Side-chain replacements in a nanobody against a response regulatory domain

The target is a response regulatory domain-containing protein from Burkholderiales.

Target sequence: MVCIVDDDEAIRLATADLVSSLGWDAYAFASAEEFLASACVEQTTCLISDVLMPGLSGLDLHNRLIELGCAPPTILMTAVLSAVPPAEIQAKIKANSIMALLEKPVDAAILAQYLALISGGP

Starting nanobody, numbered sequentially along the chain: EVQLVESGGGVVQPGRSLRLSCAASGFTFSDESMHWVRQAPGKGLEWIGNINENGTPIYNPSLKSLVTISRDDSTNTLYLQMNSLRAEDTAIYYCARMNFYDGPRPGPLDYWGKGTLVTVSS

The predicted pose of the binder on its target:
């Protein structure tokens, strides 16, 4: 089960469609709070989350999941990283064990590579 | 020059335990998230898990009950403990460093060891 958290409806739906087309069950949430309140938290095999959202950020969400002992492999998405990430953002991502930081709009082939790595081979 | 050297592989009977090591050099090991990945015969790569600079591990949900990842920053060494080994755990095991950029260099991991072969056979 791949869970998507993004407050932008268009991005959320497009990401869910992409994940479904790759053969995964996709569940989408408009906020980190909505995801945390769901029954999906402990069943999540991969989390794809926007970094900047109203309320809890994607990093805040991941930290909460670590504290609960159920953090899945996590991919973050951002609109701000167009060339080379600032050192501060990179340090925070490393400290949180995030699998990837991807720039929006997310390249389908790149997302497919990360999902295939996480799920293992056929 | 970044170097990652795995060791500890070999032939092991089903149900036994095995600990793999990865010696790292050429970078500041304590600042990096480190990963274990494996490739079984005839299969694609399978991500086992990672461990952040603070020692917090995240595991592939399909392998979580089998494996424990740890690190020793004083010796620049990454460890993978595997328990209750099965024939399907036969694979080449790699340690790797995270490539955290989404830019023109796709792919989740940019430095890999040569791997160590684990064969689970009676």
């Amino acid at each position: 089960m791949v869970c998507i958290v993004d407050d932008d409806e268009a991005i959320r739906l497009a990401t869910a469609d992409l994940v479904s087309s790759l053969g995964w069950d996709a569940y989408a949430f408009a906020s980190a709070e909505e995801f945390l309140a769901s029954a999906c938290v402990e069943q999540t095999t991969c989390l794809i989350s926007d970094v900047l959202m109203p309320g809890l950020s994607g990093l805040d969400l991941h930290n909460r999941l670590i504290e609960l002992g159920c953090a899945p492999p996590t991919i973050l998405m951002t609109a701000v990283l167009s060339a080379v990430p600032p050192a501060e953002i990179q340090a925070k991502i490393k400290a949180n064990s995030i699998m990837a930081l991807l720039e929006k709009p997310v390249d389908a082939a790149i997302l497919a590579q990360y999902l295939a790595l996480i799920s293992g081979g056929p | 020059e970044v170097q990652l050297v795995e060791s500890g592989g070999g032939v092991v009977q089903p149900g036994r335990s095995l600990r793999l090591s990865c010696a790292a050099s050429g970078f500041t090991f304590s600042d990096e998230s480190m990963h274990w990945v494996r490739q079984a015969p005839g299969k694609g790569l399978e991500w086992i898990g990672n461990i952040n600079e603070n020692g917090t591990p995240i595991y592939n949900p399909s392998l979580k009950s089998l494996v424990t990842i740890s690190r020793d920053d004083s010796t620049n060494t990454l460890y993978l403990q595997m328990n209750s080994l099965r024939a399907e755990d036969t694979a080449i095991y790699y340690c790797a460093r995270m490539n955290f950029y989404d830019g023109p260099r796709p792919g989740p991991l940019d430095y890999w060891g040569k791997g160590t072969l684990v064969t689970v056979s009676s």

All complexes here are computer models, so every binding outcome is a prediction and not a measurement.

The first mutant changes the nanobody's asparagine 52 to glutamine in CDR2 and tyrosine 101 to leucine in CDR3, and is predicted to bind far worse. Originally, Asn52 hydrogen-bonds with target Ala95 and Ser97, while Tyr101 rests against target Pro85. The mutant cannot be placed reliably on the target, and this pair alone cannot show which replacement is responsible. The starting sequence remains the working design.

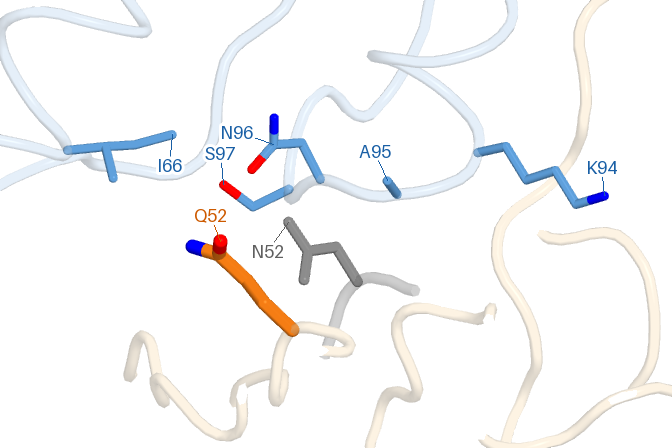
Asparagine 52 (gray) to glutamine (orange), with target Ile66, Lys94, Ala95, Asn96 and Ser97 in blue. Dashes in these pictures mark polar contacts in a single prediction; the description keeps to bonds found in a majority of the models.

Changing proline 108 to glycine in CDR3 is computed to be favorable. The proline ring lies against target Tyr114, which glycine only grazes, and binder Asn52 and Ile58 also lose some packing. These contacts do not explain the gain, though a more flexible loop may settle more easily. Gly108 enters the working design.

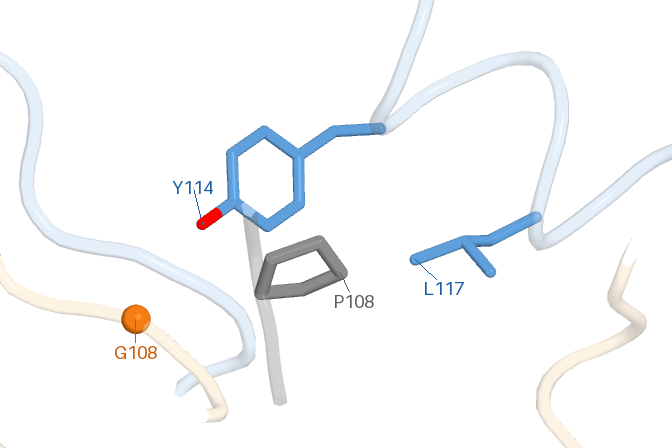
Proline 108 to glycine, with target Tyr114 and Leu117.

Arginine 105 to valine, also in CDR3, leaves the prediction about the same. Neither side chain keeps a steady contact with the target, which may be why losing the charge matters little. Arg105 stays.

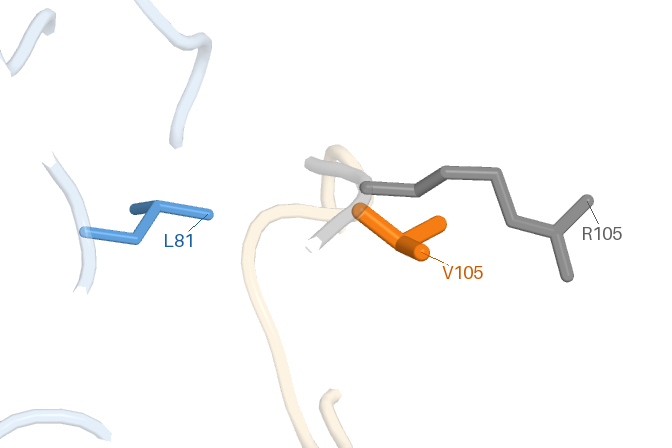
Arginine 105 to valine, with target Leu81.

With asparagine 50 to glutamine and threonine 56 to glutamate, both in CDR2, the modelled interface deteriorates. Gln50 preserves the hydrogen bond to the backbone of target Ser97 and adds packing there, while Glu56 loses threonine's faint contacts with target Ile66 and Ser97. Either the longer amide or the new charge could be at fault, and neither is kept.

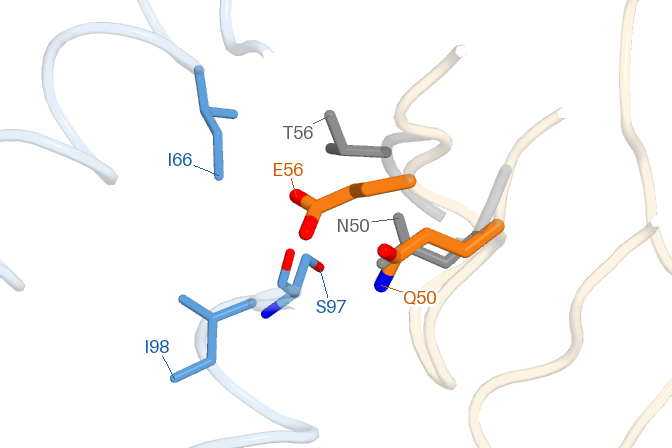
Asparagine 50 to glutamine and threonine 56 to glutamate, with target Ile66, Ser97 and Ile98.

Serine 33 to phenylalanine in CDR1 comes out behind in the prediction. Serine hydrogen-bonds to the backbone of target Lys94 and touches Ser97. Phenylalanine gives up that bond and presses against target Lys94, Ser97 and Ile98, while binder Phe100 loses its contact with Lys94. The rigid ring may be too bulky for this site, and the working design is unchanged.

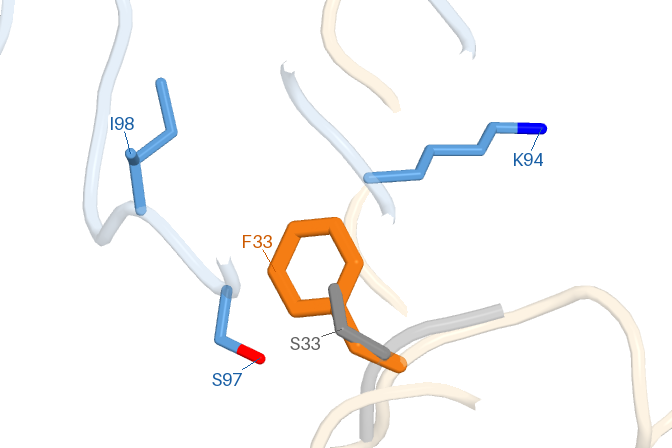
Serine 33 to phenylalanine, with target Lys94, Ser97 and Ile98.

Arginine 105 to tyrosine is computed to be neutral. Where arginine has no lasting partner, tyrosine just reaches target Ile110, and binder Asn50 gains a hydrogen bond to target Ser97. These additions appear to count for little, and the mutant is set aside.

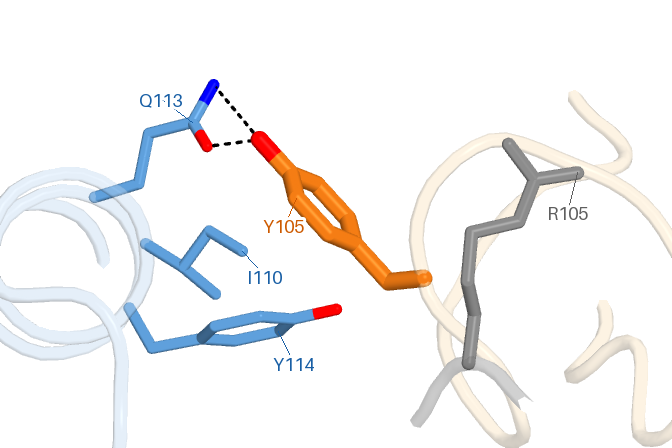
Arginine 105 to tyrosine, with the old binder laid onto the new pose beside target Ile110, Gln113 and Tyr114.

Isoleucine 58 to tyrosine in CDR2 is predicted to impair binding severely. In the working design, isoleucine fits against target Ala71 and Pro73, a nonpolar patch suited to a compact aliphatic group. A long ring with a polar tip plausibly does not fit, although the mutant yields no dependable complex to inspect. Ile58 is retained.

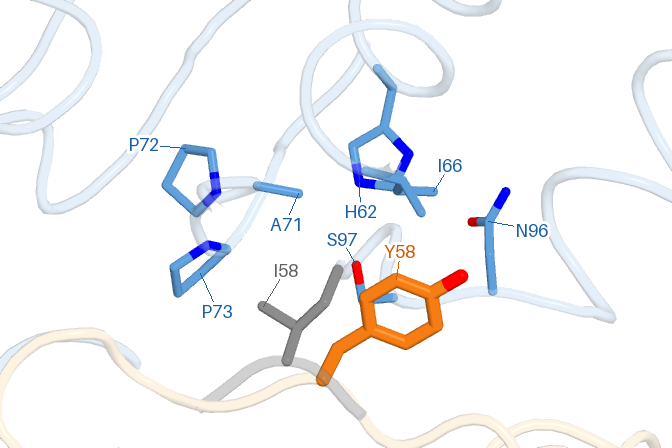
Isoleucine 58 to tyrosine, with target residues including Ile66, Ala71, Pro73 and Ser97.

Asparagine 52 to glutamine, now on its own, comes out far behind in the prediction. Asn52 bonds through its side chain to the backbone of target Ala95, and through its own backbone to target Ser97. With glutamine, the binder's placement becomes uncertain. The amide is the same but sits one methylene farther out, so exact reach probably matters. This replacement is discarded, and it could by itself account for the first mutant's result.

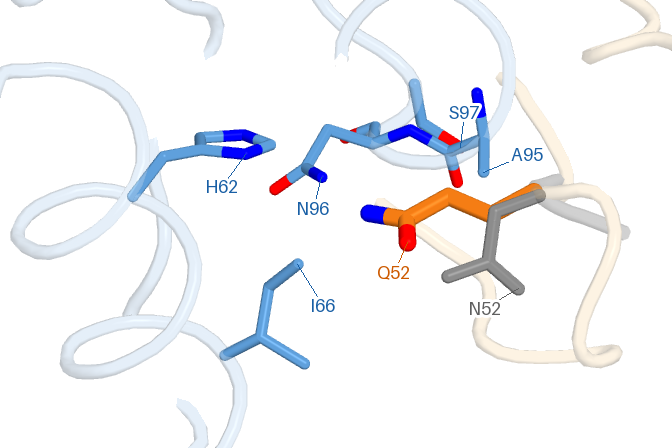
Asparagine 52 to glutamine, laid onto the earlier design's pose, with target His62, Ile66, Ala95, Asn96 and Ser97.

Glycine 107 to phenylalanine in CDR3 makes no appreciable difference to predicted binding. The ring turns a glancing contact with target Tyr114 into fuller packing, but binder Tyr101 parts from target Pro85. Gain and loss may cancel, and Gly107 stays.

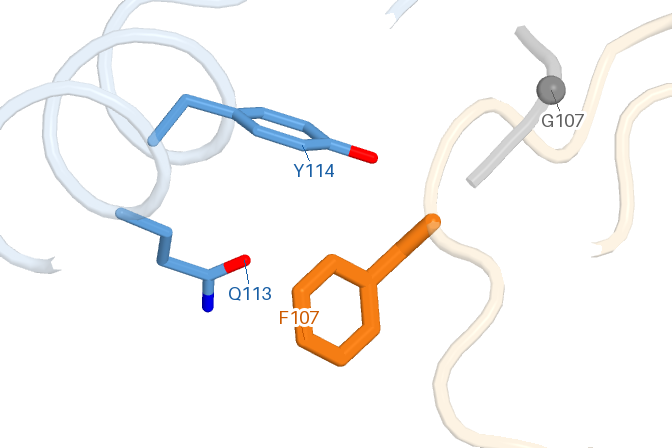
Glycine 107 to phenylalanine, with the old binder laid onto the new pose beside target Gln113 and Tyr114.

A mutant combining glutamate 53 to threonine in CDR2 with arginine 105 to glutamate comes out level in the prediction. Glu53 only skims target Ala95, whereas Thr53 sits against it and forms a hydrogen bond between the backbones. Glu105 lightly touches target Tyr114. Binder Ser33 and Asn52 gain contacts too, but Tyr101 again leaves target Pro85, perhaps offsetting them. Neither replacement is carried forward.

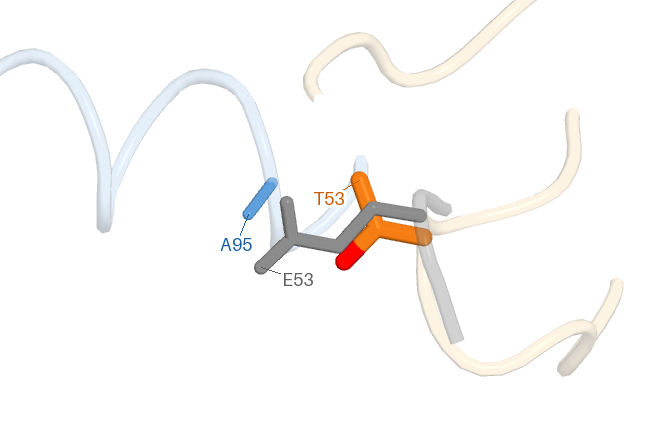
Glutamate 53 to threonine, with target Ala95.

The modelled interface is about as good after changing tyrosine 59 to phenylalanine in CDR2. Either ring merely brushes target Pro73, so the hydroxyl seems dispensable. Binder Tyr101 loses target Pro85 here as well, at no evident cost. The working design keeps Tyr59.

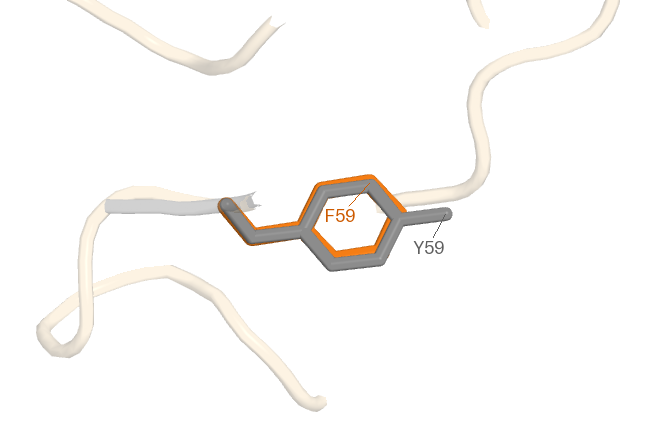
Tyrosine 59 to phenylalanine, with no target residue near enough to draw.

Serine 33 to leucine is predicted to improve binding. Leucine loses serine's hydrogen bond to the backbone of target Lys94, but nestles against Lys94 and Ser97, and the nanobody shifts. Binder Asn52 gains a hydrogen bond to target Ser97, binder Ile58 regains packing there, and framework Lys64 bonds to the backbone of target Gly69. Meanwhile, binder Asn50 loses its bond to the backbone of target Ser97, and Tyr101 its contact with target Pro85. Since phenylalanine also sacrifices the serine bond, leucine's advantage probably lies in its smaller, more adaptable shape. Leu33 joins Gly108 in the working design.

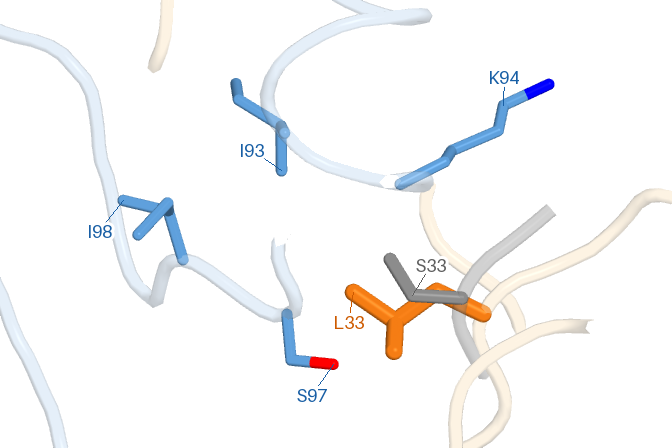
Serine 33 to leucine, with target Ile93, Lys94, Ser97 and Ile98.

Tyrosine 59 to asparagine is predicted to bind about equally well. The marginal contact with target Pro73 persists without the ring, although binder Lys64 loses its bond to target Gly69. Position 59 seems tolerant, but the replacement is not adopted.

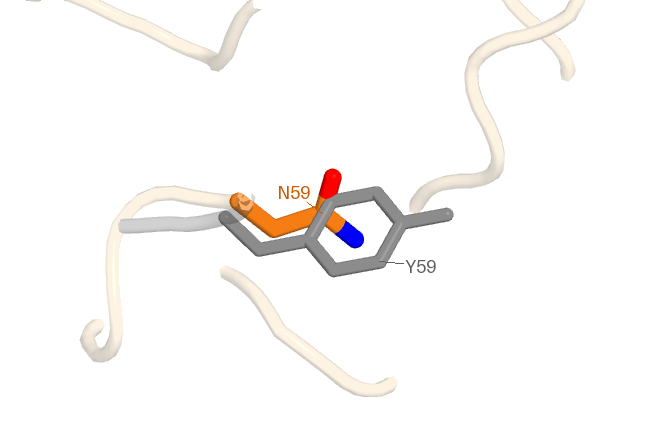
Tyrosine 59 to asparagine, with no target residue close enough to show.

The modelled interface improves with methionine 98 to leucine and arginine 105 to valine, both in CDR3. Position 98 trades a light touch on target Met99 for one on target Leu117, and Val105 grazes target Gln113 where arginine had no steady partner. Elsewhere, binder Phe100 forms a backbone-to-backbone hydrogen bond with target Leu101, while Asn52 and Tyr101 recover their contacts with target Ala95 and Pro85, respectively. The benefit may therefore come from reseating the loop. Val105 alone was neutral in an earlier design, but Leu98 is untested alone, so the credit belongs to the pair. Both are carried forward.

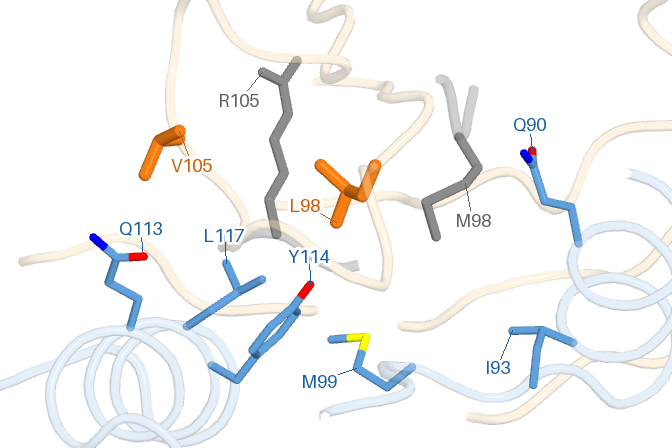
Methionine 98 to leucine and arginine 105 to valine, with target residues including Met99, Gln113, Tyr114 and Leu117.

Returning glycine 108 to proline leaves predicted binding essentially unchanged. Neither residue now holds a contact with the target, and new contacts from binder Tyr101 to target Gln90 and from Val105 to target Gln113 and Tyr114 bring no net gain. Glycine's earlier advantage seems to depend on the surrounding sequence. Gly108 remains.

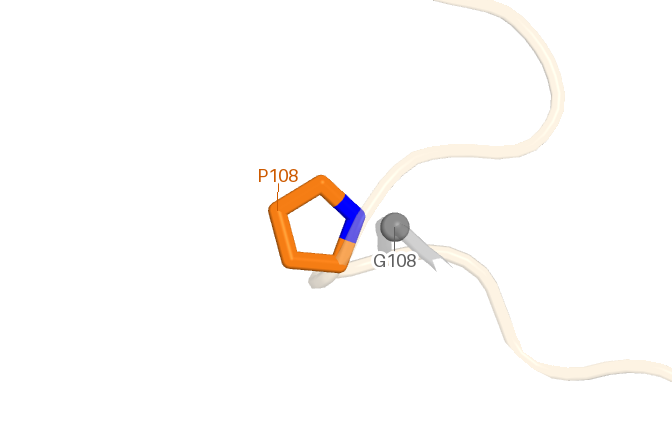
Glycine 108 to proline, with no target residue near enough to draw.

Leucine 109 to aspartate in CDR3 is computed to be unfavorable. Neither residue steadily touches the target, so direct contacts offer no explanation. A charge in place of a hydrophobic group may disturb the packing that supports the loop. Leu109 is kept.

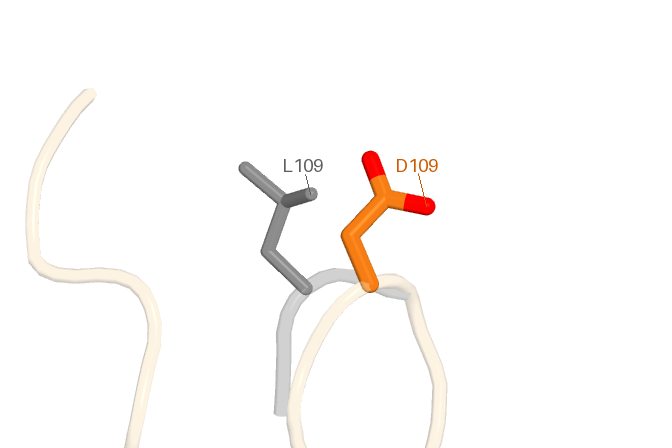
Leucine 109 to aspartate, with no target residue close enough to show.

The best design of the series carries Leu33, Leu98, Val105 and Gly108. It is predicted to bind far better than the starting nanobody, although its interface is modelled with only moderate confidence.

Final sequence: EVQLVESGGGVVQPGRSLRLSCAASGFTFSDELMHWVRQAPGKGLEWIGNINENGTPIYNPSLKSLVTISRDDSTNTLYLQMNSLRAEDTAIYYCARLNFYDGPVPGGLDYWGKGTLVTVSS

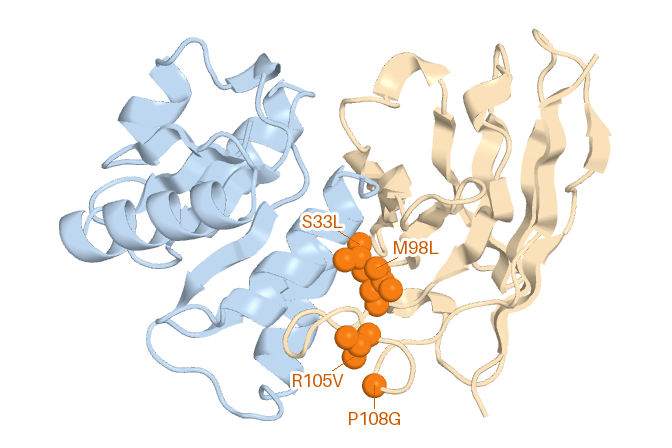
The final complex, with the target pale blue, the binder pale orange and side chains that differ from the start as orange spheres.

Against this target, the predictions favor a close fit to its stretch from Lys94 to Ser97. Binder Glu32 forms a salt bridge with Lys94, Leu33 supplies medium-sized hydrophobic packing, and the short amides of Asn50 and Asn52 bond to the target backbone. Beside them, compact Ile58 meets target Ile66, Ala71 and Ser97.

Nonpolar surfaces carry much of the remaining interface. Framework Trp47 covers target Pro73, Met99 and Leu117. In CDR3, Phe100 lies against target Gln90 and Ile93, Tyr101 against target Pro85, and Pro104 against the target helix bearing Gln113, Tyr114 and Leu117. None of these binder residues is varied alone, so the case for their side chains rests on modelled contacts.

The predictions tolerate the replacements tried singly at binder positions 59, 105 and 107, and favor Leu98 together with Val105. They disfavor a longer amide at 52, the aromatic rings tried at 33 and 58, Gln50 combined with Glu56, and aspartate at 109.